# Mutating a nanobody against an MmcQ/YjbR family protein

The target was an MmcQ/YjbR family DNA-binding protein from Pandoraea, possibly a single domain of it. Every structure and binding effect described here came from prediction, and none was measured.

Target sequence: MPSTISNSLLWIFEPLENDETFIPRKMFGADVAYVHGEQCLAVIDRDAPWDGLLVCTSREHHASLMGEMPVLRPHPVLGKWLYLPQSEAEFESVARHLTARVLAGDPRIGVEPKPRKPRKPRQPGK

Starting nanobody: DVQLQASGGGSVQAGGSLRLSCVASQNVSSLSATGWYRQVPGSQRERVALITNGRPTLAGSVEGRFTISRDNAKNSIYLQMNNLKPEDSAVYYCRAFKGTLYWGQGTQVTVSS

Residues are numbered sequentially along each chain, without an antibody numbering scheme.

The starting design sat against the target's loops and neighboring strands. The nanobody's Ala33 (CDR1), Leu50 and Thr52 (both CDR2) gathered around target His36, while Arg95 in CDR3 hydrogen-bonded to that histidine's backbone. Also in CDR3, Phe97 lay against target Thr21 and Ile23, and Leu101 against Gly37. Ser32 in CDR1 hydrogen-bonded to target Glu20, and Thr57 in CDR2 to the backbone of target Gly105.

The framework took part too. Its Tyr37 hydrogen-bonded to target Glu38, its Arg47 formed a salt bridge with the same glutamate and reached the Gly105 backbone, and its Trp103 rested on target Glu112.

Each step mutated the nanobody and compared the result with the parent sequence, meaning the best design up to that point.

1. S32N, in CDR1, ranked far worse than the parent sequence. Serine had nestled against target Glu20 and hydrogen-bonded to it, whereas the asparagine variant could not be placed reliably on the target. Asparagine also donates hydrogen bonds, but its amide is larger and reaches farther, so the site may have suited only a short donor.

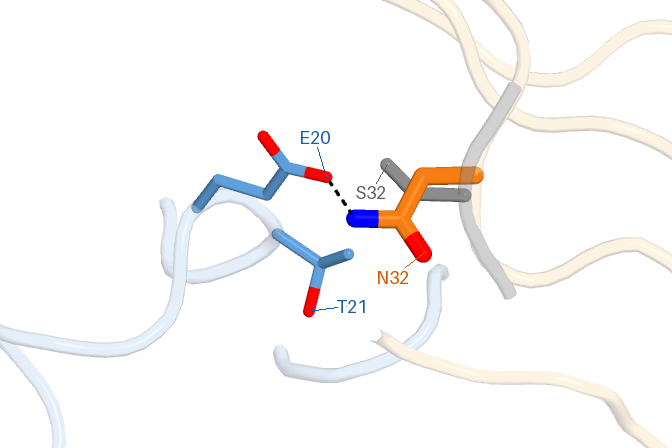
S32N near target Glu20 and Thr21, with the old side chain in gray, the new one in orange and the target's residues in blue. Dashes in these pictures mark polar contacts in a single prediction; the text counts only contacts that most of the models share.

2. With L50T in CDR2, computed binding went down sharply. Leucine had lain against target His36, and with threonine the model found no convincing complex. Threonine is shorter, more polar and branched close to the backbone, so it probably could not offer the histidine ring the same nonpolar surface.

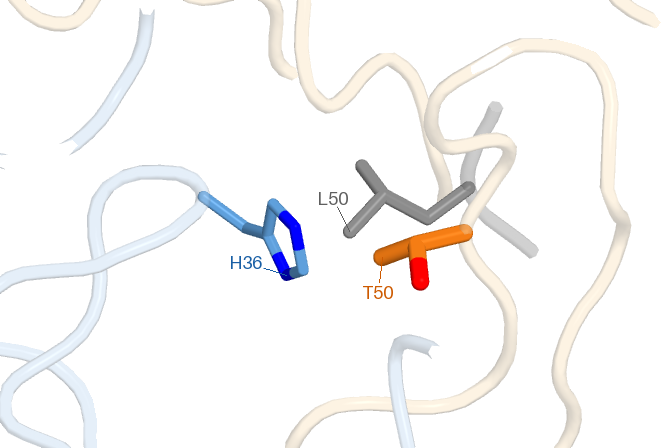
L50T beside target His36.

3. L101P, in CDR3, brought a large predicted loss. The leucine had covered target Gly37, but the proline variant had no dependable binding pose. Proline removes a backbone NH and restricts the chain's angles, which may have distorted the end of CDR3. The parent sequence remained the starting design.

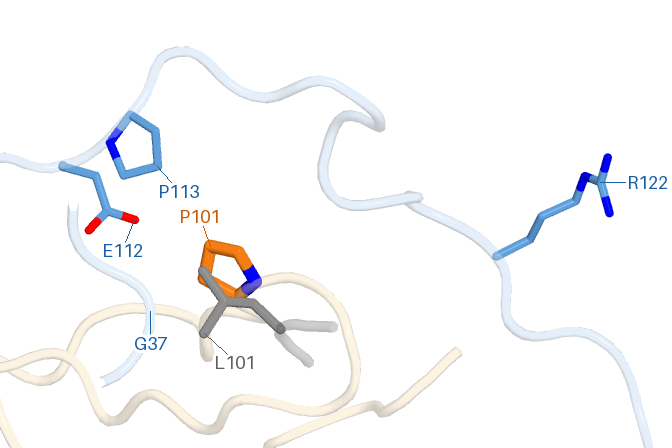
L101P with target Gly37, Glu112, Pro113 and Arg122.

4. N53Q made the nanobody less likely to bind, by the model. This CDR2 asparagine had only grazed target Asp19 and Leu103, yet with glutamine the placement of the nanobody became uncertain. The mutation kept the amide and added one methylene, suggesting that length mattered, though such faint contacts did not fully explain the result.

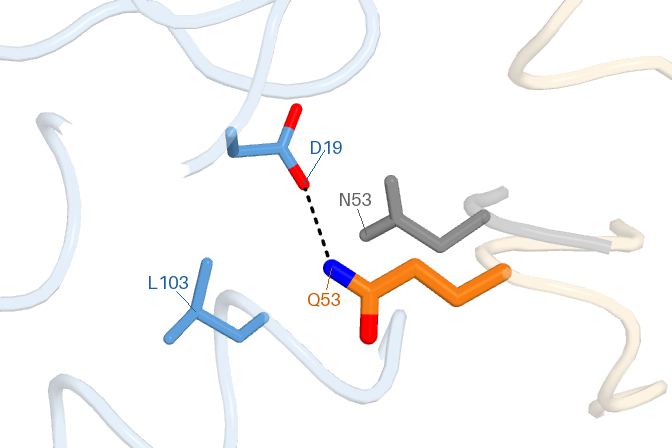
N53Q near target Asp19 and Leu103.

5. A59L, at the far end of CDR2, ranked worse. Alanine had brushed target Pro107, and leucine did no more than that. The larger hydrophobic side chain thus found no extra packing, and the contacts gave no clear reason for the decline.

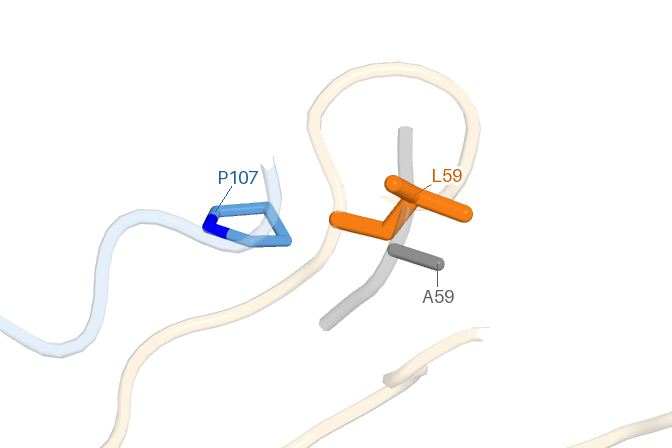
A59L next to target Pro107.

6. Computed binding went down with G99R in CDR3. Neither residue made a lasting contact with the target, but elsewhere the nanobody's Leu50 lost its packing against target His36. Glycine allows backbone shapes that other residues resist, so replacing it may have altered the loop and shifted how the nanobody sat.

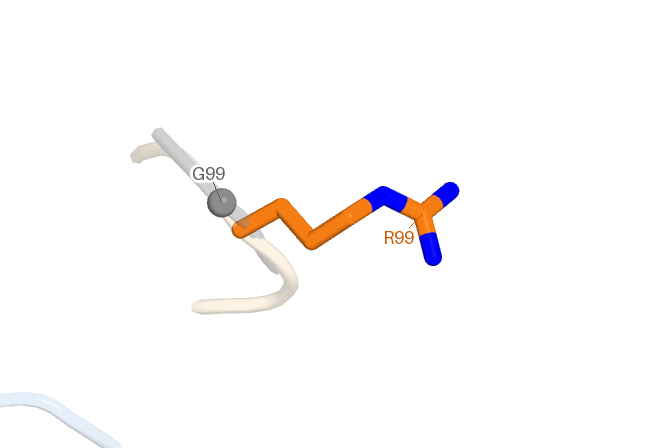
G99R, with no target residue close enough to be drawn.

7. F97Y, in CDR3, ranked far below the parent sequence. Phenylalanine had pressed against target Thr21 and Ile23, and the tyrosine variant gave no trustworthy pose. The only addition was a hydroxyl at the ring's tip, which perhaps lacked either room or a hydrogen-bonding partner.

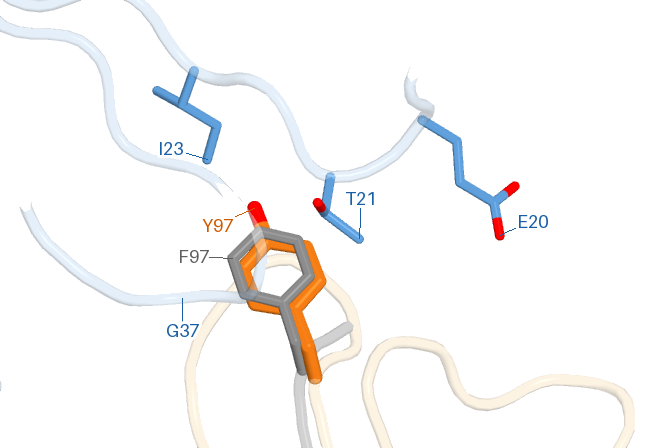
F97Y among target Glu20, Thr21, Ile23 and Gly37.

8. F97N was also a large predicted loss. A small polar amide replaced the ring that had covered target Thr21 and Ile23, and the model could not settle on a complex. Asparagine probably had too little nonpolar surface for the methyl groups of those residues.

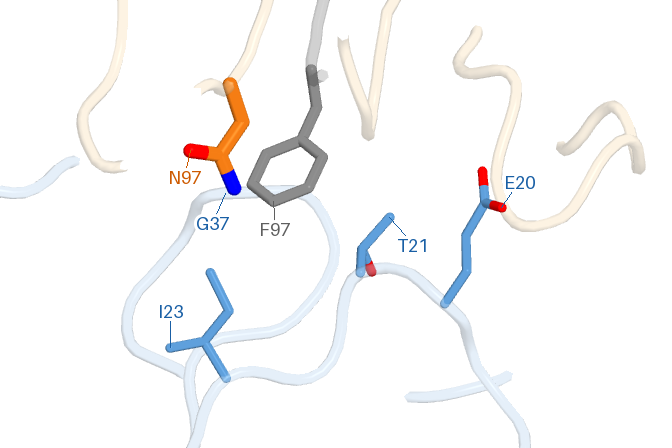
F97N with target Glu20, Thr21, Ile23 and Gly37.

9. F97D left the design much less likely to bind, by the model. Again no reliable pose emerged. Besides giving up the ring's contact with target Thr21 and Ile23, aspartate brought a negative charge near target Glu20, a plausible further penalty.

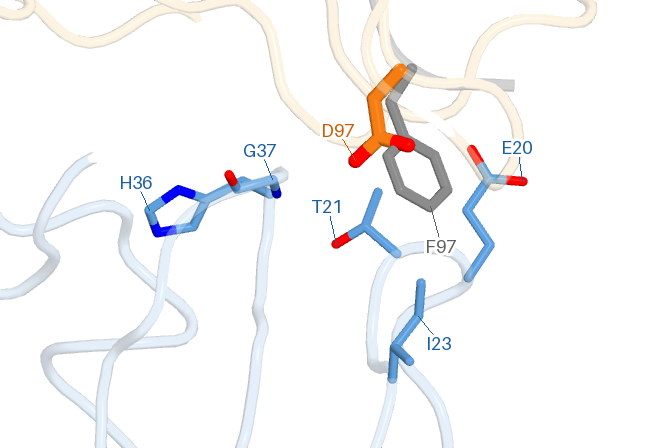
F97D laid onto the earlier design's pose, with target Glu20, Thr21, Ile23, His36 and Gly37.

10. L101V, in CDR3, ranked better and became the parent sequence. Valine lay against target Gly37 just as leucine had, and the gains appeared elsewhere. The nanobody's Tyr37 now touched and hydrogen-bonded to target Glu112, while its Arg95 formed a salt bridge with that glutamate. A shorter side chain may have let these groups approach one another, without the backbone constraint that proline had imposed.

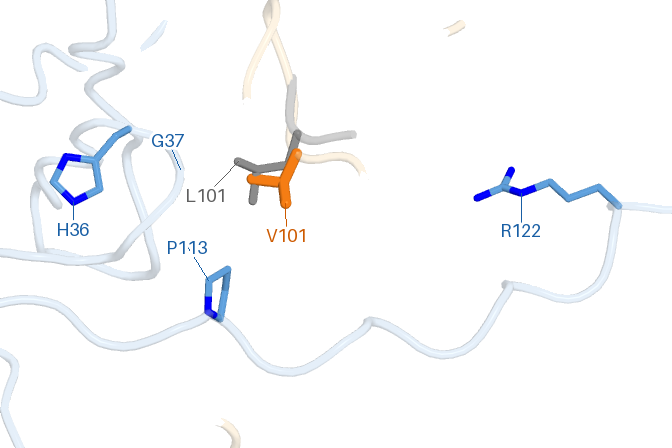
L101V with target His36, Gly37, Pro113 and Arg122.

11. F97V sent computed binding far down. In the new parent sequence, Phe97 rested on target Thr21, His36 and Gly37, while the valine variant could not be docked with any certainty. Valine is nonpolar, so hydrophobicity alone was apparently insufficient. Taken with the earlier substitutions, this pointed to a need for a broad, flat ring with no polar tip.

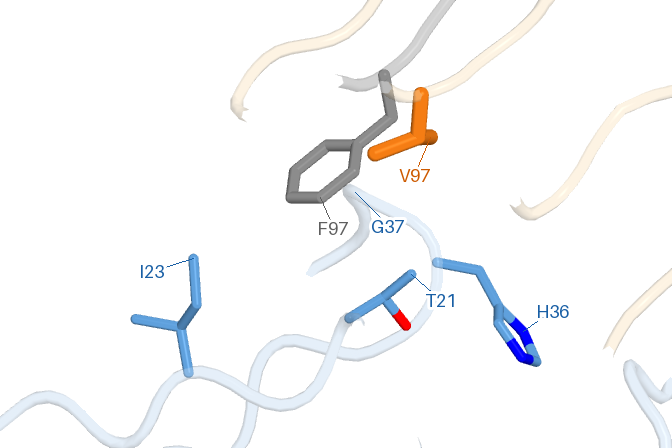
F97V near target Thr21, Ile23, His36 and Gly37.

12. L50P, in CDR2, ranked far worse. Leucine had still been lying against target His36, and proline left no credible bound arrangement. Like threonine, it lacks leucine's reach, which could account for both results. It may also have disturbed the strand leading into the loop.

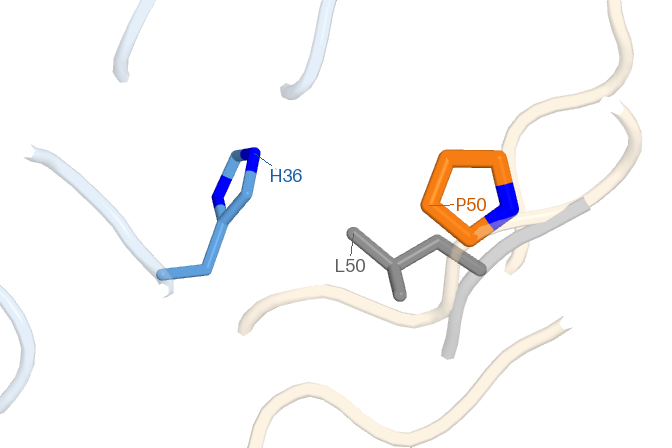
L50P laid onto the earlier design's pose, beside target His36.

13. A large predicted loss followed F97E. The ring's contacts with target Thr21, His36 and Gly37 gave way to an unresolved pose. Glutamate is longer than aspartate, but it likewise put a carboxylate where a nonpolar face seemed to be needed, on a target surface already rich in acids.

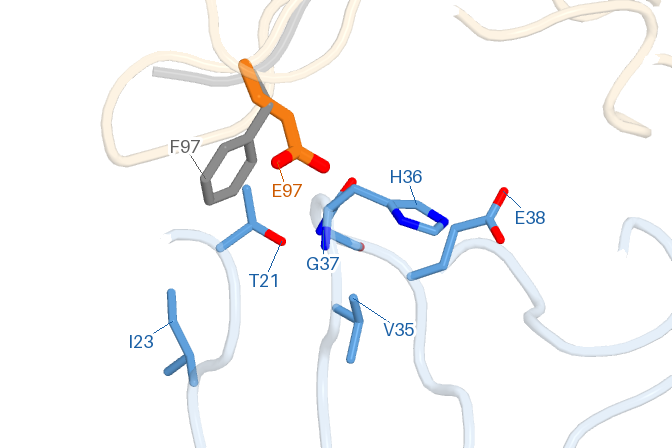
F97E laid onto the earlier design's pose, with target Thr21, Ile23, Val35, His36, Gly37 and Glu38.

14. With R95L in CDR3, the nanobody was far less likely to bind, by the model. Arginine had hydrogen-bonded to the backbone of target His36 and paired with target Glu112. Leucine's side chain can do neither, which probably explains why the variant had no well-defined position on the target.

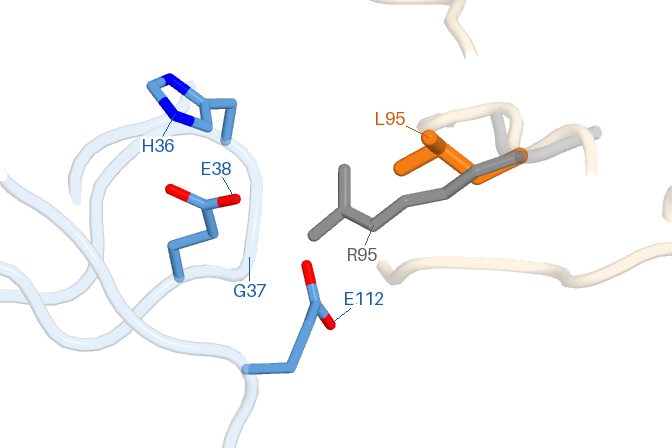
R95L laid onto the earlier design's pose, with target His36, Gly37, Glu38 and Glu112.

15. T34S, in CDR1, gave a predicted gain and joined L101V in the parent sequence. Neither threonine nor serine held a steady contact with the target, but the nanobody's Asn53 gained a hydrogen bond to target Asp19. The effect was presumably indirect, with the loss of a methyl group perhaps letting neighboring CDR2 settle differently.

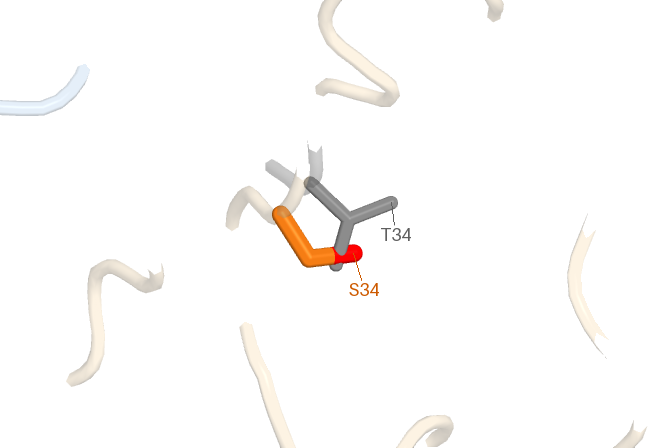
T34S, with no target residue near enough to be shown.

16. Computed binding went up with T52H in CDR2, and the mutation was carried forward alongside T34S/L101V. By this point Thr52 only skimmed target Thr21 and His36. Histidine lay against His36 and hydrogen-bonded to target Asp19, a dual role suited to a flat ring bearing an NH. These contacts apparently outweighed the loss of a hydrogen bond that the nanobody's Arg47 had been making to His36.

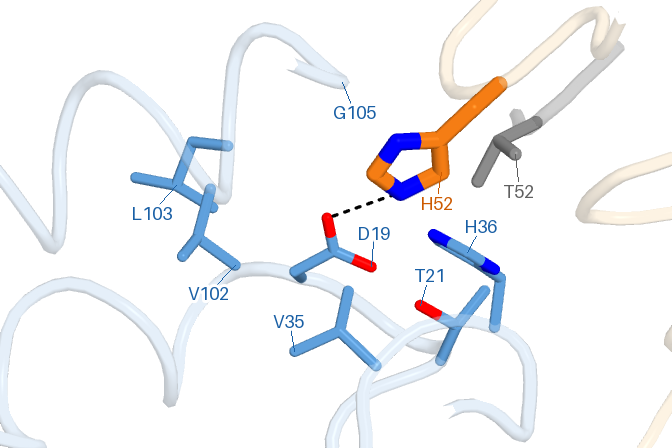
T52H with target Asp19, Thr21, Val35, His36, Val102, Leu103 and Gly105.

17. T57L, in CDR2, ranked far worse than the parent sequence. Threonine had fitted against target Gly105 and hydrogen-bonded to its backbone, whereas leucine made only glancing contact with Ala104 and Gly105. The nanobody's Arg47 regained its bond to target His36, and its His52 picked up packing on target Thr21, but these did not compensate. The exposed backbone probably favored a compact residue with a hydroxyl.

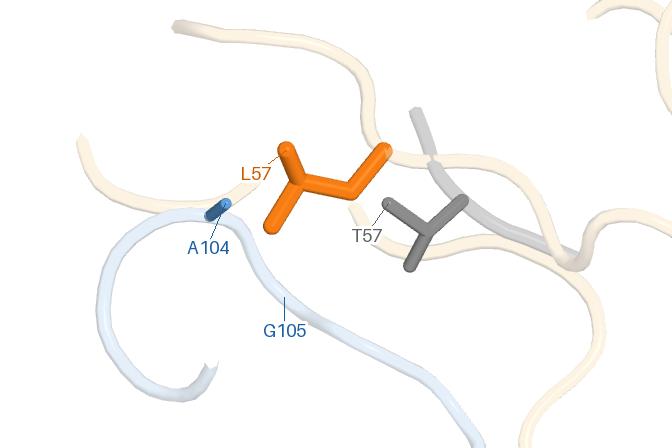
T57L beside target Ala104 and Gly105.

The best design overall was T34S/T52H/L101V. It ranked far better than the start, and the model was confident in its interface.

Final nanobody: DVQLQASGGGSVQAGGSLRLSCVASQNVSSLSASGWYRQVPGSQRERVALIHNGRPTLAGSVEGRFTISRDNAKNSIYLQMNNLKPEDSAVYYCRAFKGTVYWGQGTQVTVSS

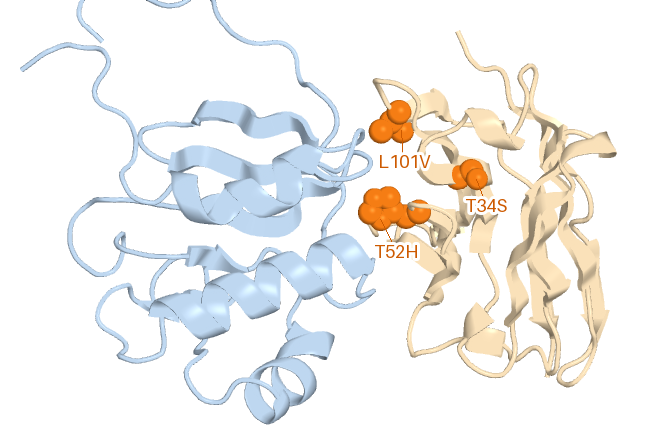
The whole final complex, with the target in pale blue, the nanobody in pale orange and the side chains that differ from the start as orange spheres.

For this target, the predictions favored close cover over its Thr21, His36 and Gly37. On the nanobody, that meant phenylalanine at 97, leucine at 50, histidine at 52 and a compact valine at 101.

Around that center, they favored hydrogen-bond donors and positive charges facing the target's acids. The nanobody's Ser32 met Glu20, His52 and Asn53 met Asp19, Arg47 paired with Glu38, and Arg95 paired with Glu112. Framework Tyr37 bonded to both Glu38 and Glu112, with Trp103 resting on the latter. The target's backbone from Leu103 to Ile109 offered further bonds to the nanobody's Arg47, Arg55 and Thr57. The framework contacts and Arg55 were never tested by mutation, nor was the nanobody's Glu46, which sat near the like charge of target Glu60.

Away from direct contact, the predictions preferred serine at 34 and glycine at 99. They argued against every replacement tried for Phe97, proline at 50 or 101, threonine at 50, larger side chains at 32, 53 or 59, and leucine in place of the polar residues at 57 and 95.